# Changing an antibody Fv against a PqqD family protein

The target was a PqqD family protein from Bacillaceae.

Target sequence: MAIKINKHIIFHEEKNESMLINFVDNYMIGLDQVSTLIWKELMKDRDEIEIINYLAEKYQEDKKLLYKDVKEFLNDLEQAGVIKK

Starting Fv, with heavy (HC) and light (LC) chains each numbered sequentially: VH: EVQLVESGGGLVKPGGSLKLSCAASGFTFSSYKMSWVRQTPEKRLEWVAMIGGSIGSTYYPDSVKGRFTISRDNAKNTLYLQMSSLRSEDTAMYYCARLNSGNSFDYWGQGTLVTVSS VL: DIQMTQSPASQSASLGESVTITCLASQTLTTPVAWYQQKPGKSPQLLIYATSNLADGVPSRFSGSGSGTKFSFKISSLQAEDFVSYYCQQNGIAKFTFGGGTKLEIK

Predicted starting complex, target first:
Amino acid sequence: MAIKINKHIIFHEEKNESMLINFVDNYMIGLDQVSTLIWKELMKDRDEIEIINYLAEKYQEDKKLLYKDVKEFLNDLEQAGVIKK
Amino acid sequence: EVQLVESGGGLVKPGGSLKLSCAASGFTFSSYKMSWVRQTPEKRLEWVAMIGGSIGSTYYPDSVKGRFTISRDNAKNTLYLQMSSLRSEDTAMYYCARLNSGNSFDYWGQGTLVTVSS
Amino acid sequence: DIQMTQSPASQSASLGESVTITCLASQTLTTPVAWYQQKPGKSPQLLIYATSNLADGVPSRFSGSGSGTKFSFKISSLQAEDFVSYYCQQNGIAKFTFGGGTKLEIK
């Protein structure tokens, strides 16, 4: 399933901080380490399944738990208008 | 029983800083998105910040971006709001609130008062 | 930003009557609406979430409905404890916009 990033989103990464800024709707989202990794995968046109597989390998974690967490985060981004599924 | 108890409010001058705390109990804190919501003297409710549960992304409206930082310590079951560059329009009762699965605020603390005045 | 225009700002009613409070969104919502009750000197309490679902422990005389831009909250058979303030809220992440509130007063 293709995930589309809203064209009004700016990604900014500086040292140990990452953020998303919507310059039309004027909100800011701070990204933690995990959400930064997810966002970078989205910028590579990865889908939800590919992101879960990547994180499961990287963190040696249960895919079922990651699926729930990643799905919730992506749904939150969609509600914020950052992405469209 | 879910409880949320805010602290750290007080009187501060414009340009000053405060850090609010919210002690949470009665639920698995790390599983829930958490938020700060304020109520102005005019009784308007305004969302201030939200933080994710497992994935700890933070969300801010334009009115506070760059001035306020929401954070959490899941080991201490505590939510924080670091406020800086305070303005008189930031005067409000600040509530800690938990989000349910529908992203409504299902539990609120009693609030802590922040007064920004010369 | 999406604005939520809540009406009326105040409403007088008698015990046993029904009242309806309305929130109009400035554009079509893709996320649901919640309704909160606030008693004097207390924090808000959730009554309705996901537009029409009663929160736990909320009496069935409270109901919510709506879609698009118009959302309604109804109290049937008003009781004395219902004469307090009510707020609607859009529940979109990063877009948690509240209505201006409605104070319900006993006639």

All structures and binding outcomes here were computed, not measured.

## HC p.Ile55Lys

HC Ile55, in CDR-H2, nestled against target Val34, Ser35, Asp69 and Phe73. Against the starting design, our first reference, the lysine mutant was predicted to bind far more weakly. Lysine left that patch and only grazed target Asp32, probably because its charge suited the partly nonpolar site poorly.

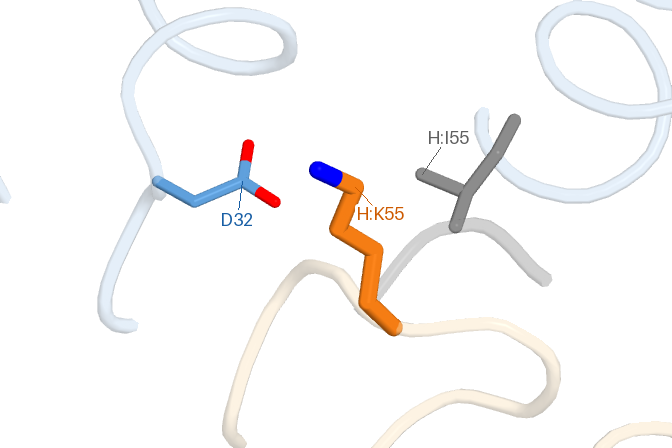
HC p.Ile55Lys near target Asp32, with the old binder superposed on the new pose (old side chain gray, new orange, target blue). These views use one predicted model apiece and draw its polar contacts as dashes; only those that persist from model to model count as bonds in the text.

## HC p.Ile55Asn

This change offered the same patch a neutral, polar residue nearer isoleucine's size. Carrying it, the Fv was expected to attach far less firmly. Asparagine retained target Phe73 and hydrogen-bonded to Ser35, and polar contacts formed elsewhere, but these apparently could not replace the lost hydrophobic packing.

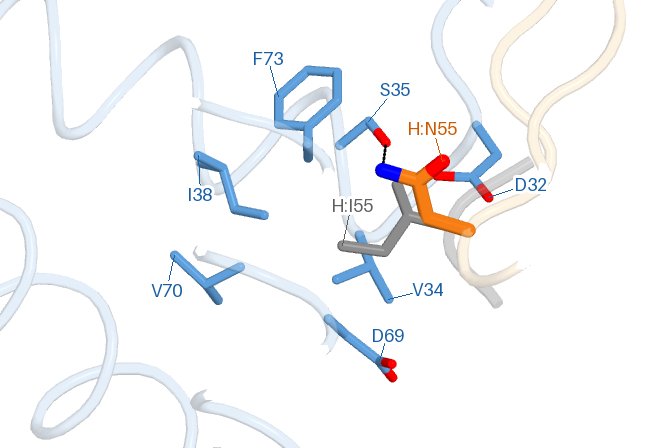
HC p.Ile55Asn among target Val34, Ser35, Asp69 and Phe73.

## LC p.Gly92Tyr

LC Gly92, in CDR-L3, only brushed target Gln79. Tyrosine was predicted to be a neutral change and was not kept. The ring engaged Gln79 no further, and small gains and losses elsewhere may have cancelled.

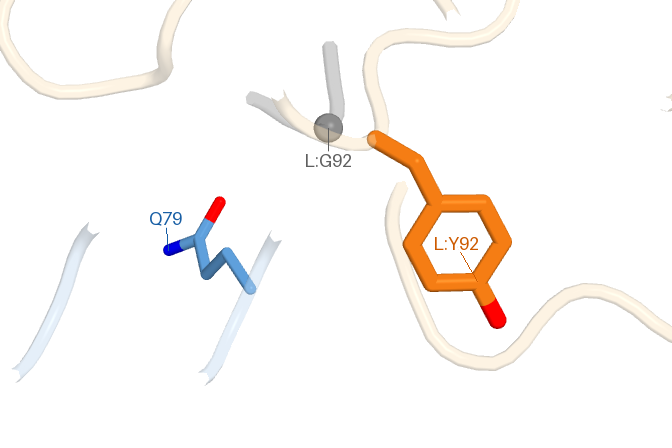
LC p.Gly92Tyr beside target Gln79.

## HC p.Tyr59Arg

HC Tyr59, in CDR-H2, rested against target Ile29. Compared with the reference, the arginine mutant had far weaker predicted binding. It could not be placed reliably, so I could only infer that a flexible cation was a poor substitute for the ring.

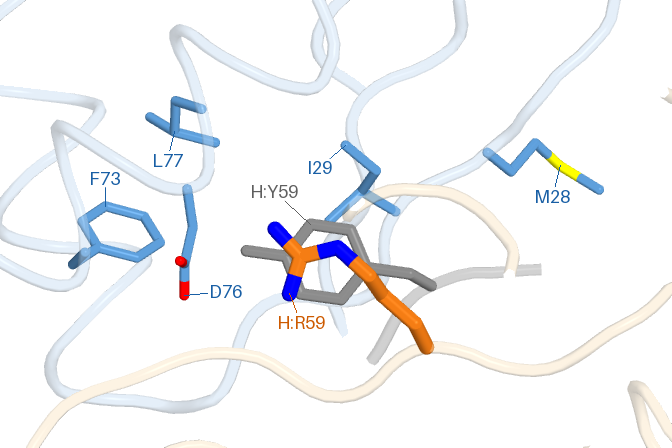
HC p.Tyr59Arg with target Met28, Ile29 and Phe73.

## HC p.Ser31Asp

HC Ser31, in CDR-H1, had no consistent partner on the target. With aspartate there, the Fv was expected to attach more firmly, and it became the reference. The carboxylate made only glancing contact with target Lys68, so charge attraction was a plausible explanation, though no salt bridge appeared.

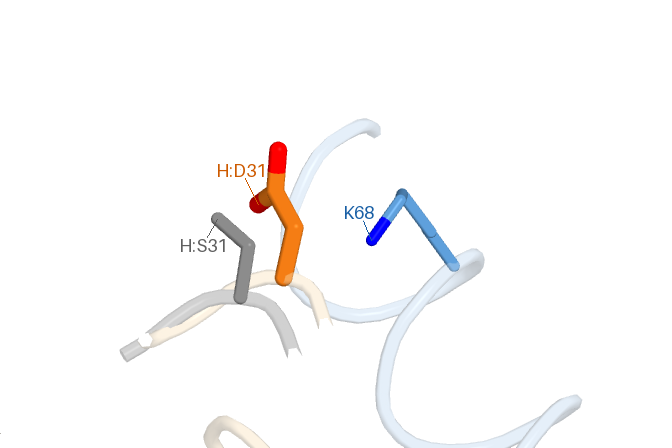
HC p.Ser31Asp near target Lys68.

## HC p.Ser54Gly + LC p.Lys95Pro

In the new reference, HC Ser54 hydrogen-bonded to target Asp69, and LC Lys95 formed a salt bridge with target Asp25. The prediction for the pair was a far worse binder. No dependable pose emerged. Lost polar contacts or a proline-distorted CDR-L3 could have been responsible, but this mutant could not separate the changes.

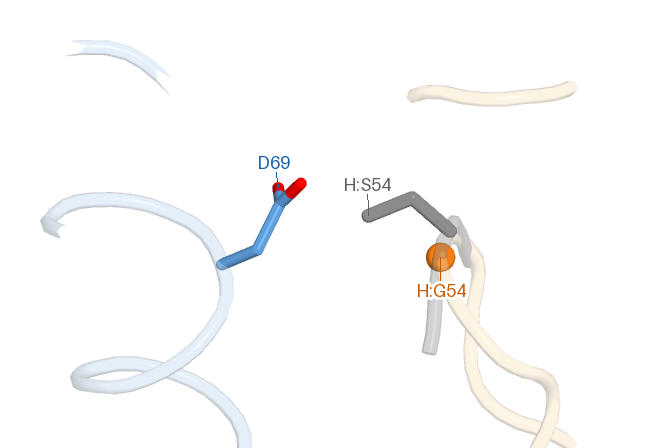
HC p.Ser54Gly near target Asp69, with the mutant superposed on the earlier pose.

## HC p.Tyr59Leu

Leucine replaced the ring that lay against target Ile29. Relative to the reference, this mutant was modelled as binding far more weakly. Like the arginine mutant, it had no reliable placement, suggesting that hydrophobicity alone was insufficient and that tyrosine's shape mattered.

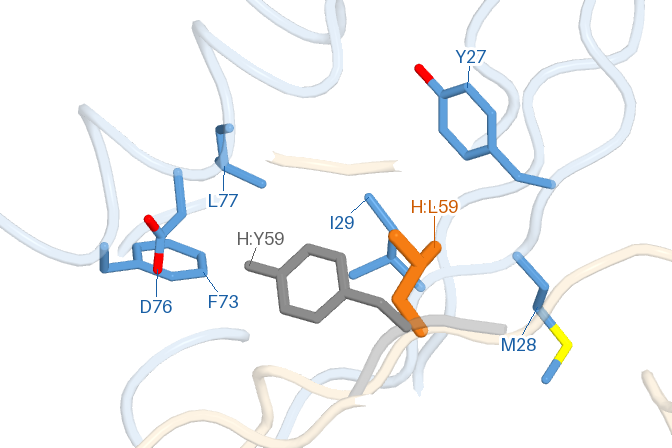
HC p.Tyr59Leu, superposed on the earlier pose, with target Ile29, Phe73 and Leu77.

## LC p.Thr31Ala

LC Thr31, in CDR-L1, leaned on target Gln79. Carrying alanine, the Fv was expected to hold about as firmly, and the reference stood. Alanine made no steady contact, so the threonine's contribution had probably been small.

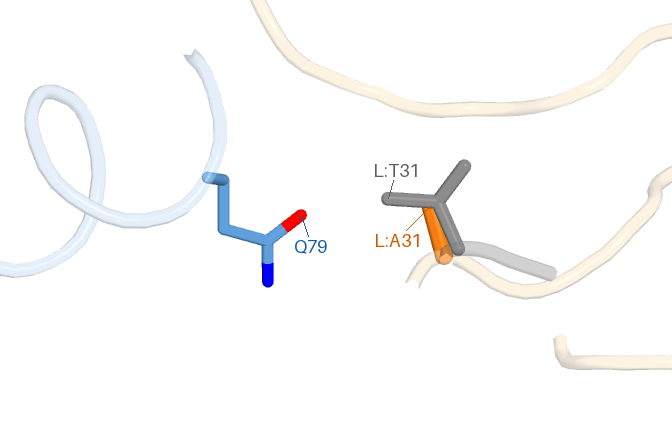
LC p.Thr31Ala beside target Gln79.

## LC p.Ile93Tyr

LC Ile93, in CDR-L3, sat against a target helix at Asp76, Gln79 and Ala80, with a backbone hydrogen bond to Gln79. Tyrosine gave a far worse predicted binder. It lost Ala80 and that bond, while HC Tyr60 lost its backbone pairing with target Met28. The bulky ring may have shifted the whole Fv.

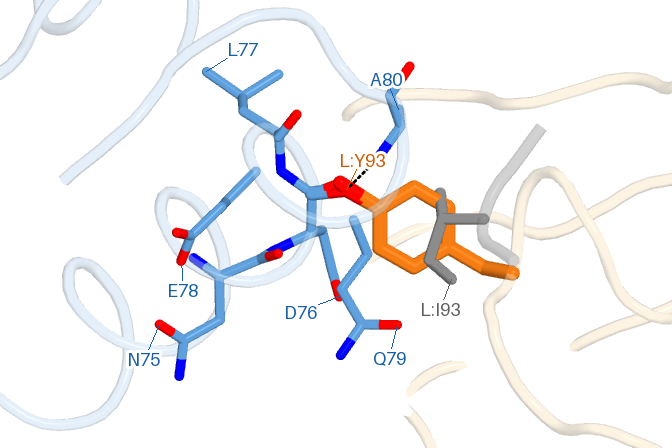
LC p.Ile93Tyr with target Asp76, Gln79 and Ala80.

## HC p.Asp31Val

This change removed the recently acquired carboxylate near target Lys68. Set against the reference, the mutant was predicted to bind far more weakly. Its pose was uncertain. Losing the charge may have contributed, but uncharged serine had supported a defined interface, so valine itself was probably unfavorable.

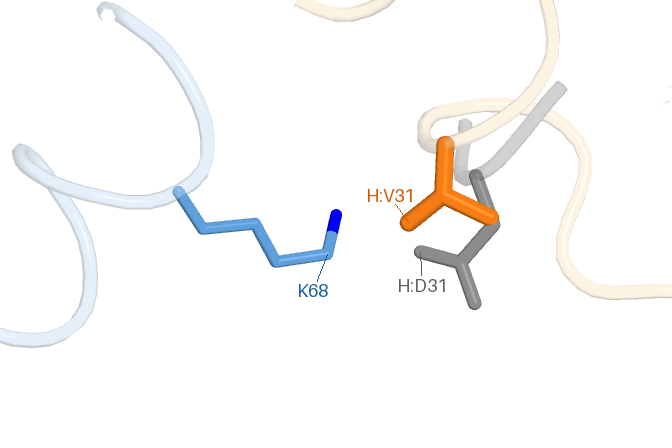
HC p.Asp31Val near target Lys68, superposed on the earlier pose.

## HC p.Gly56Arg + HC p.Tyr59Met

The backbone of HC Gly56 hydrogen-bonded to target Asp32, while HC Tyr59 contacted target Ile29. With both changes, the Fv was expected to attach far less firmly. Locally things looked attractive: arginine kept the bond and added a salt bridge to Asp32, and methionine touched target Ile29 and Asp76. However, HC Tyr60 lost its hydrogen bond and packing with target Met28. Earlier mutants made me suspect the missing HC Tyr59, although neither change was tested alone.

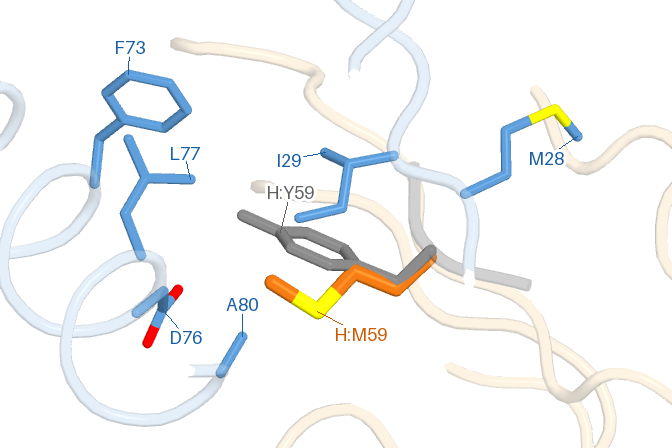
HC p.Tyr59Met with target Met28, Ile29 and Asp76.

## LC p.Ala94Ile

LC Ala94, in CDR-L3, touched target Tyr27. The isoleucine mutant was a better predicted binder and became the reference. The larger side chain kept Tyr27 and also reached target Ala80, probably burying more nonpolar surface between strand and helix.

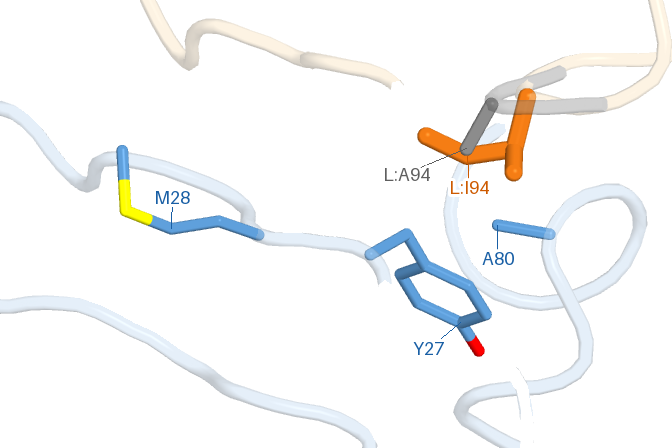
LC p.Ala94Ile with target Tyr27, Met28 and Ala80.

## HC p.Ser54Gly

By now HC Ser54, in CDR-H2, only skimmed target Asp32 and Asp69. The glycine mutant and the reference were predicted to bind about equally, so serine stayed. Glycine was similarly peripheral, near target Asp69 and Glu72. This cast suspicion on LC p.Lys95Pro in the earlier pair, though the background had since changed.

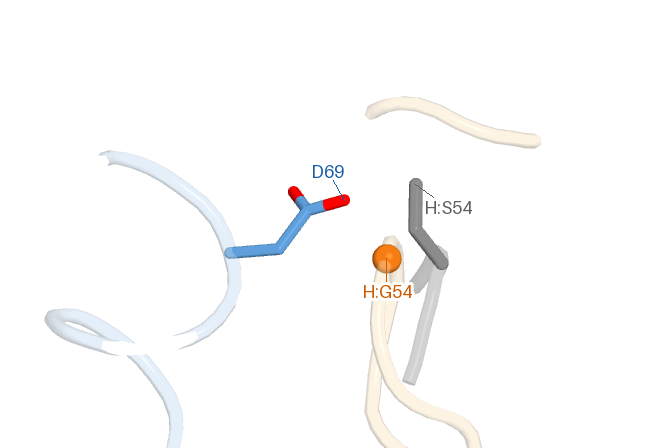
HC p.Ser54Gly beside target Asp69.

## HC p.Ile55Thr

HC Ile55 now contacted target Val70 as well as Val34, Ser35, Asp69 and Phe73. Carrying threonine, the Fv was expected to hold far less firmly. No trustworthy pose resulted. Threonine preserved the branching but was smaller and more polar, again suggesting a need for hydrophobic bulk.

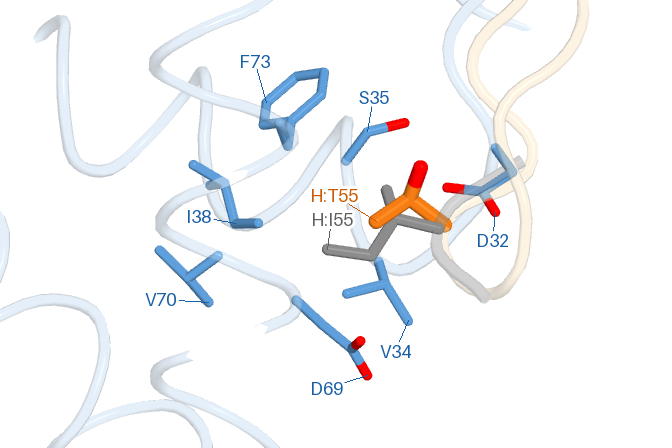
HC p.Ile55Thr, superposed on the earlier pose, among target Val34, Val70 and Phe73.

## LC p.Ile94Pro

LC Ile94 spanned target Tyr27 and Ala80. The prediction for proline was a worse binder. It kept only Ala80, while HC Tyr60 lost its backbone bond to target Met28 and HC Asp62 its packing against target Asn26. Shorter reach or a constrained backbone may have loosened the fit along the strand.

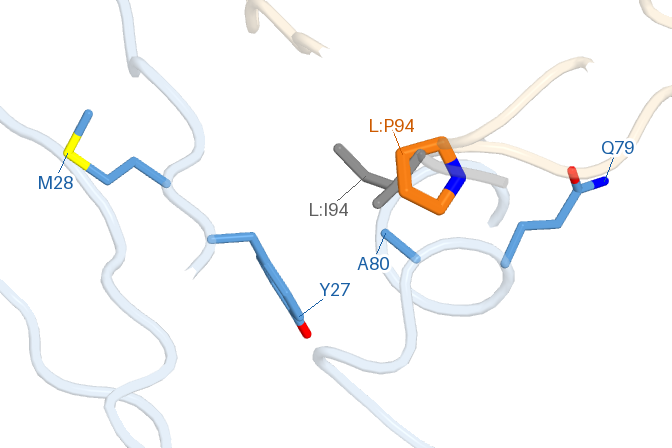
LC p.Ile94Pro with target Tyr27, Met28 and Ala80.

## HC p.Gly56Lys + HC p.Ser57Ala

In CDR-H2, HC Gly56 bonded through its backbone to target Asp32, and HC Ser57 lay against target Phe73. Versus the reference, the double mutant was predicted to bind more tightly, and both changes were kept. Those contacts survived, and lysine added packing against Asp32. Its charge may have complemented the acid, and alanine may have suited the aromatic ring better, but neither could be credited separately.

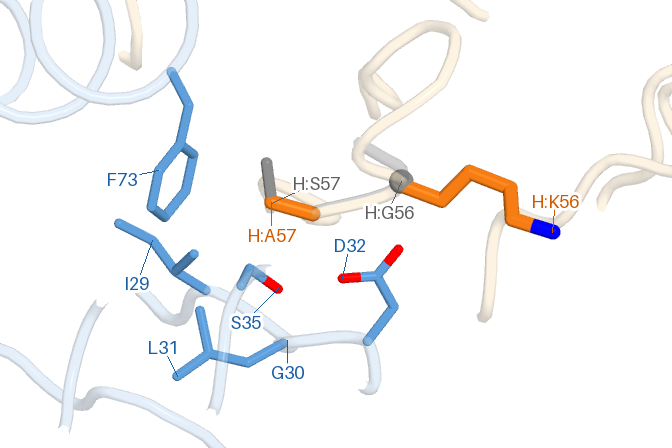
HC p.Gly56Lys + HC p.Ser57Ala with target Asp32, Ser35 and Phe73.

## The accumulated changes

The best design carried HC p.Ser31Asp + HC p.Gly56Lys + HC p.Ser57Ala + LC p.Ala94Ile. Its predicted binding was far better than the starting design's, and its interface was modelled with confidence.

Final sequence: VH: EVQLVESGGGLVKPGGSLKLSCAASGFTFSDYKMSWVRQTPEKRLEWVAMIGGSIKATYYPDSVKGRFTISRDNAKNTLYLQMSSLRSEDTAMYYCARLNSGNSFDYWGQGTLVTVSS VL: DIQMTQSPASQSASLGESVTITCLASQTLTTPVAWYQQKPGKSPQLLIYATSNLADGVPSRFSGSGSGTKFSFKISSLQAEDFVSYYCQQNGIIKFTFGGGTKLEIK

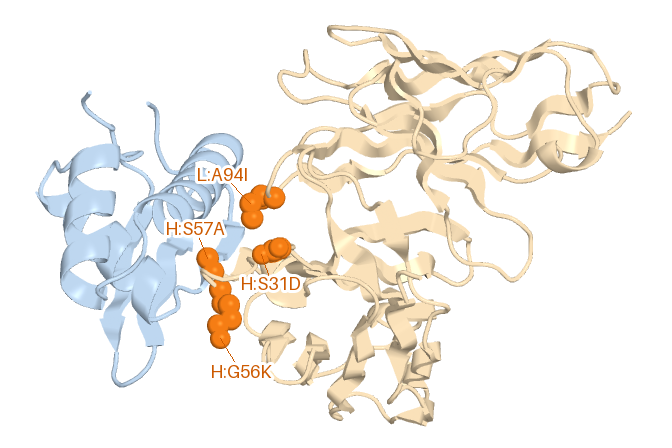
The final complex, with the target pale blue, the binder pale orange and the changed side chains as orange spheres.

## What this target wanted

The predictions favored an interface built around CDR-H2. HC Ile55 supplied hydrophobic bulk against target Val34, Val70 and Phe73, and HC Tyr59 an aromatic ring against target Ile29. Alongside, the backbones of HC Thr58 and Tyr60 paired with target Gly30 and Met28. In CDR-L3, branched aliphatic side chains fared best, with LC Ile93 on the target helix and LC Ile94 bridging target Tyr27 and Ala80.

Around that core, the models favored complementary charges: HC Asp31 near target Lys68, the unvaried HC Lys33 against target Asp76, and HC Lys56, tested only together with HC Ala57, beside target Asp32. They argued against polar residues at HC 55, nonaromatic ones at HC 59, valine at HC 31, a bulky ring at LC 93, and proline at LC 94 or possibly LC 95. Every mutant seen to lose the backbone pairing with target Met28 was predicted to bind worse, even when it gained a salt bridge.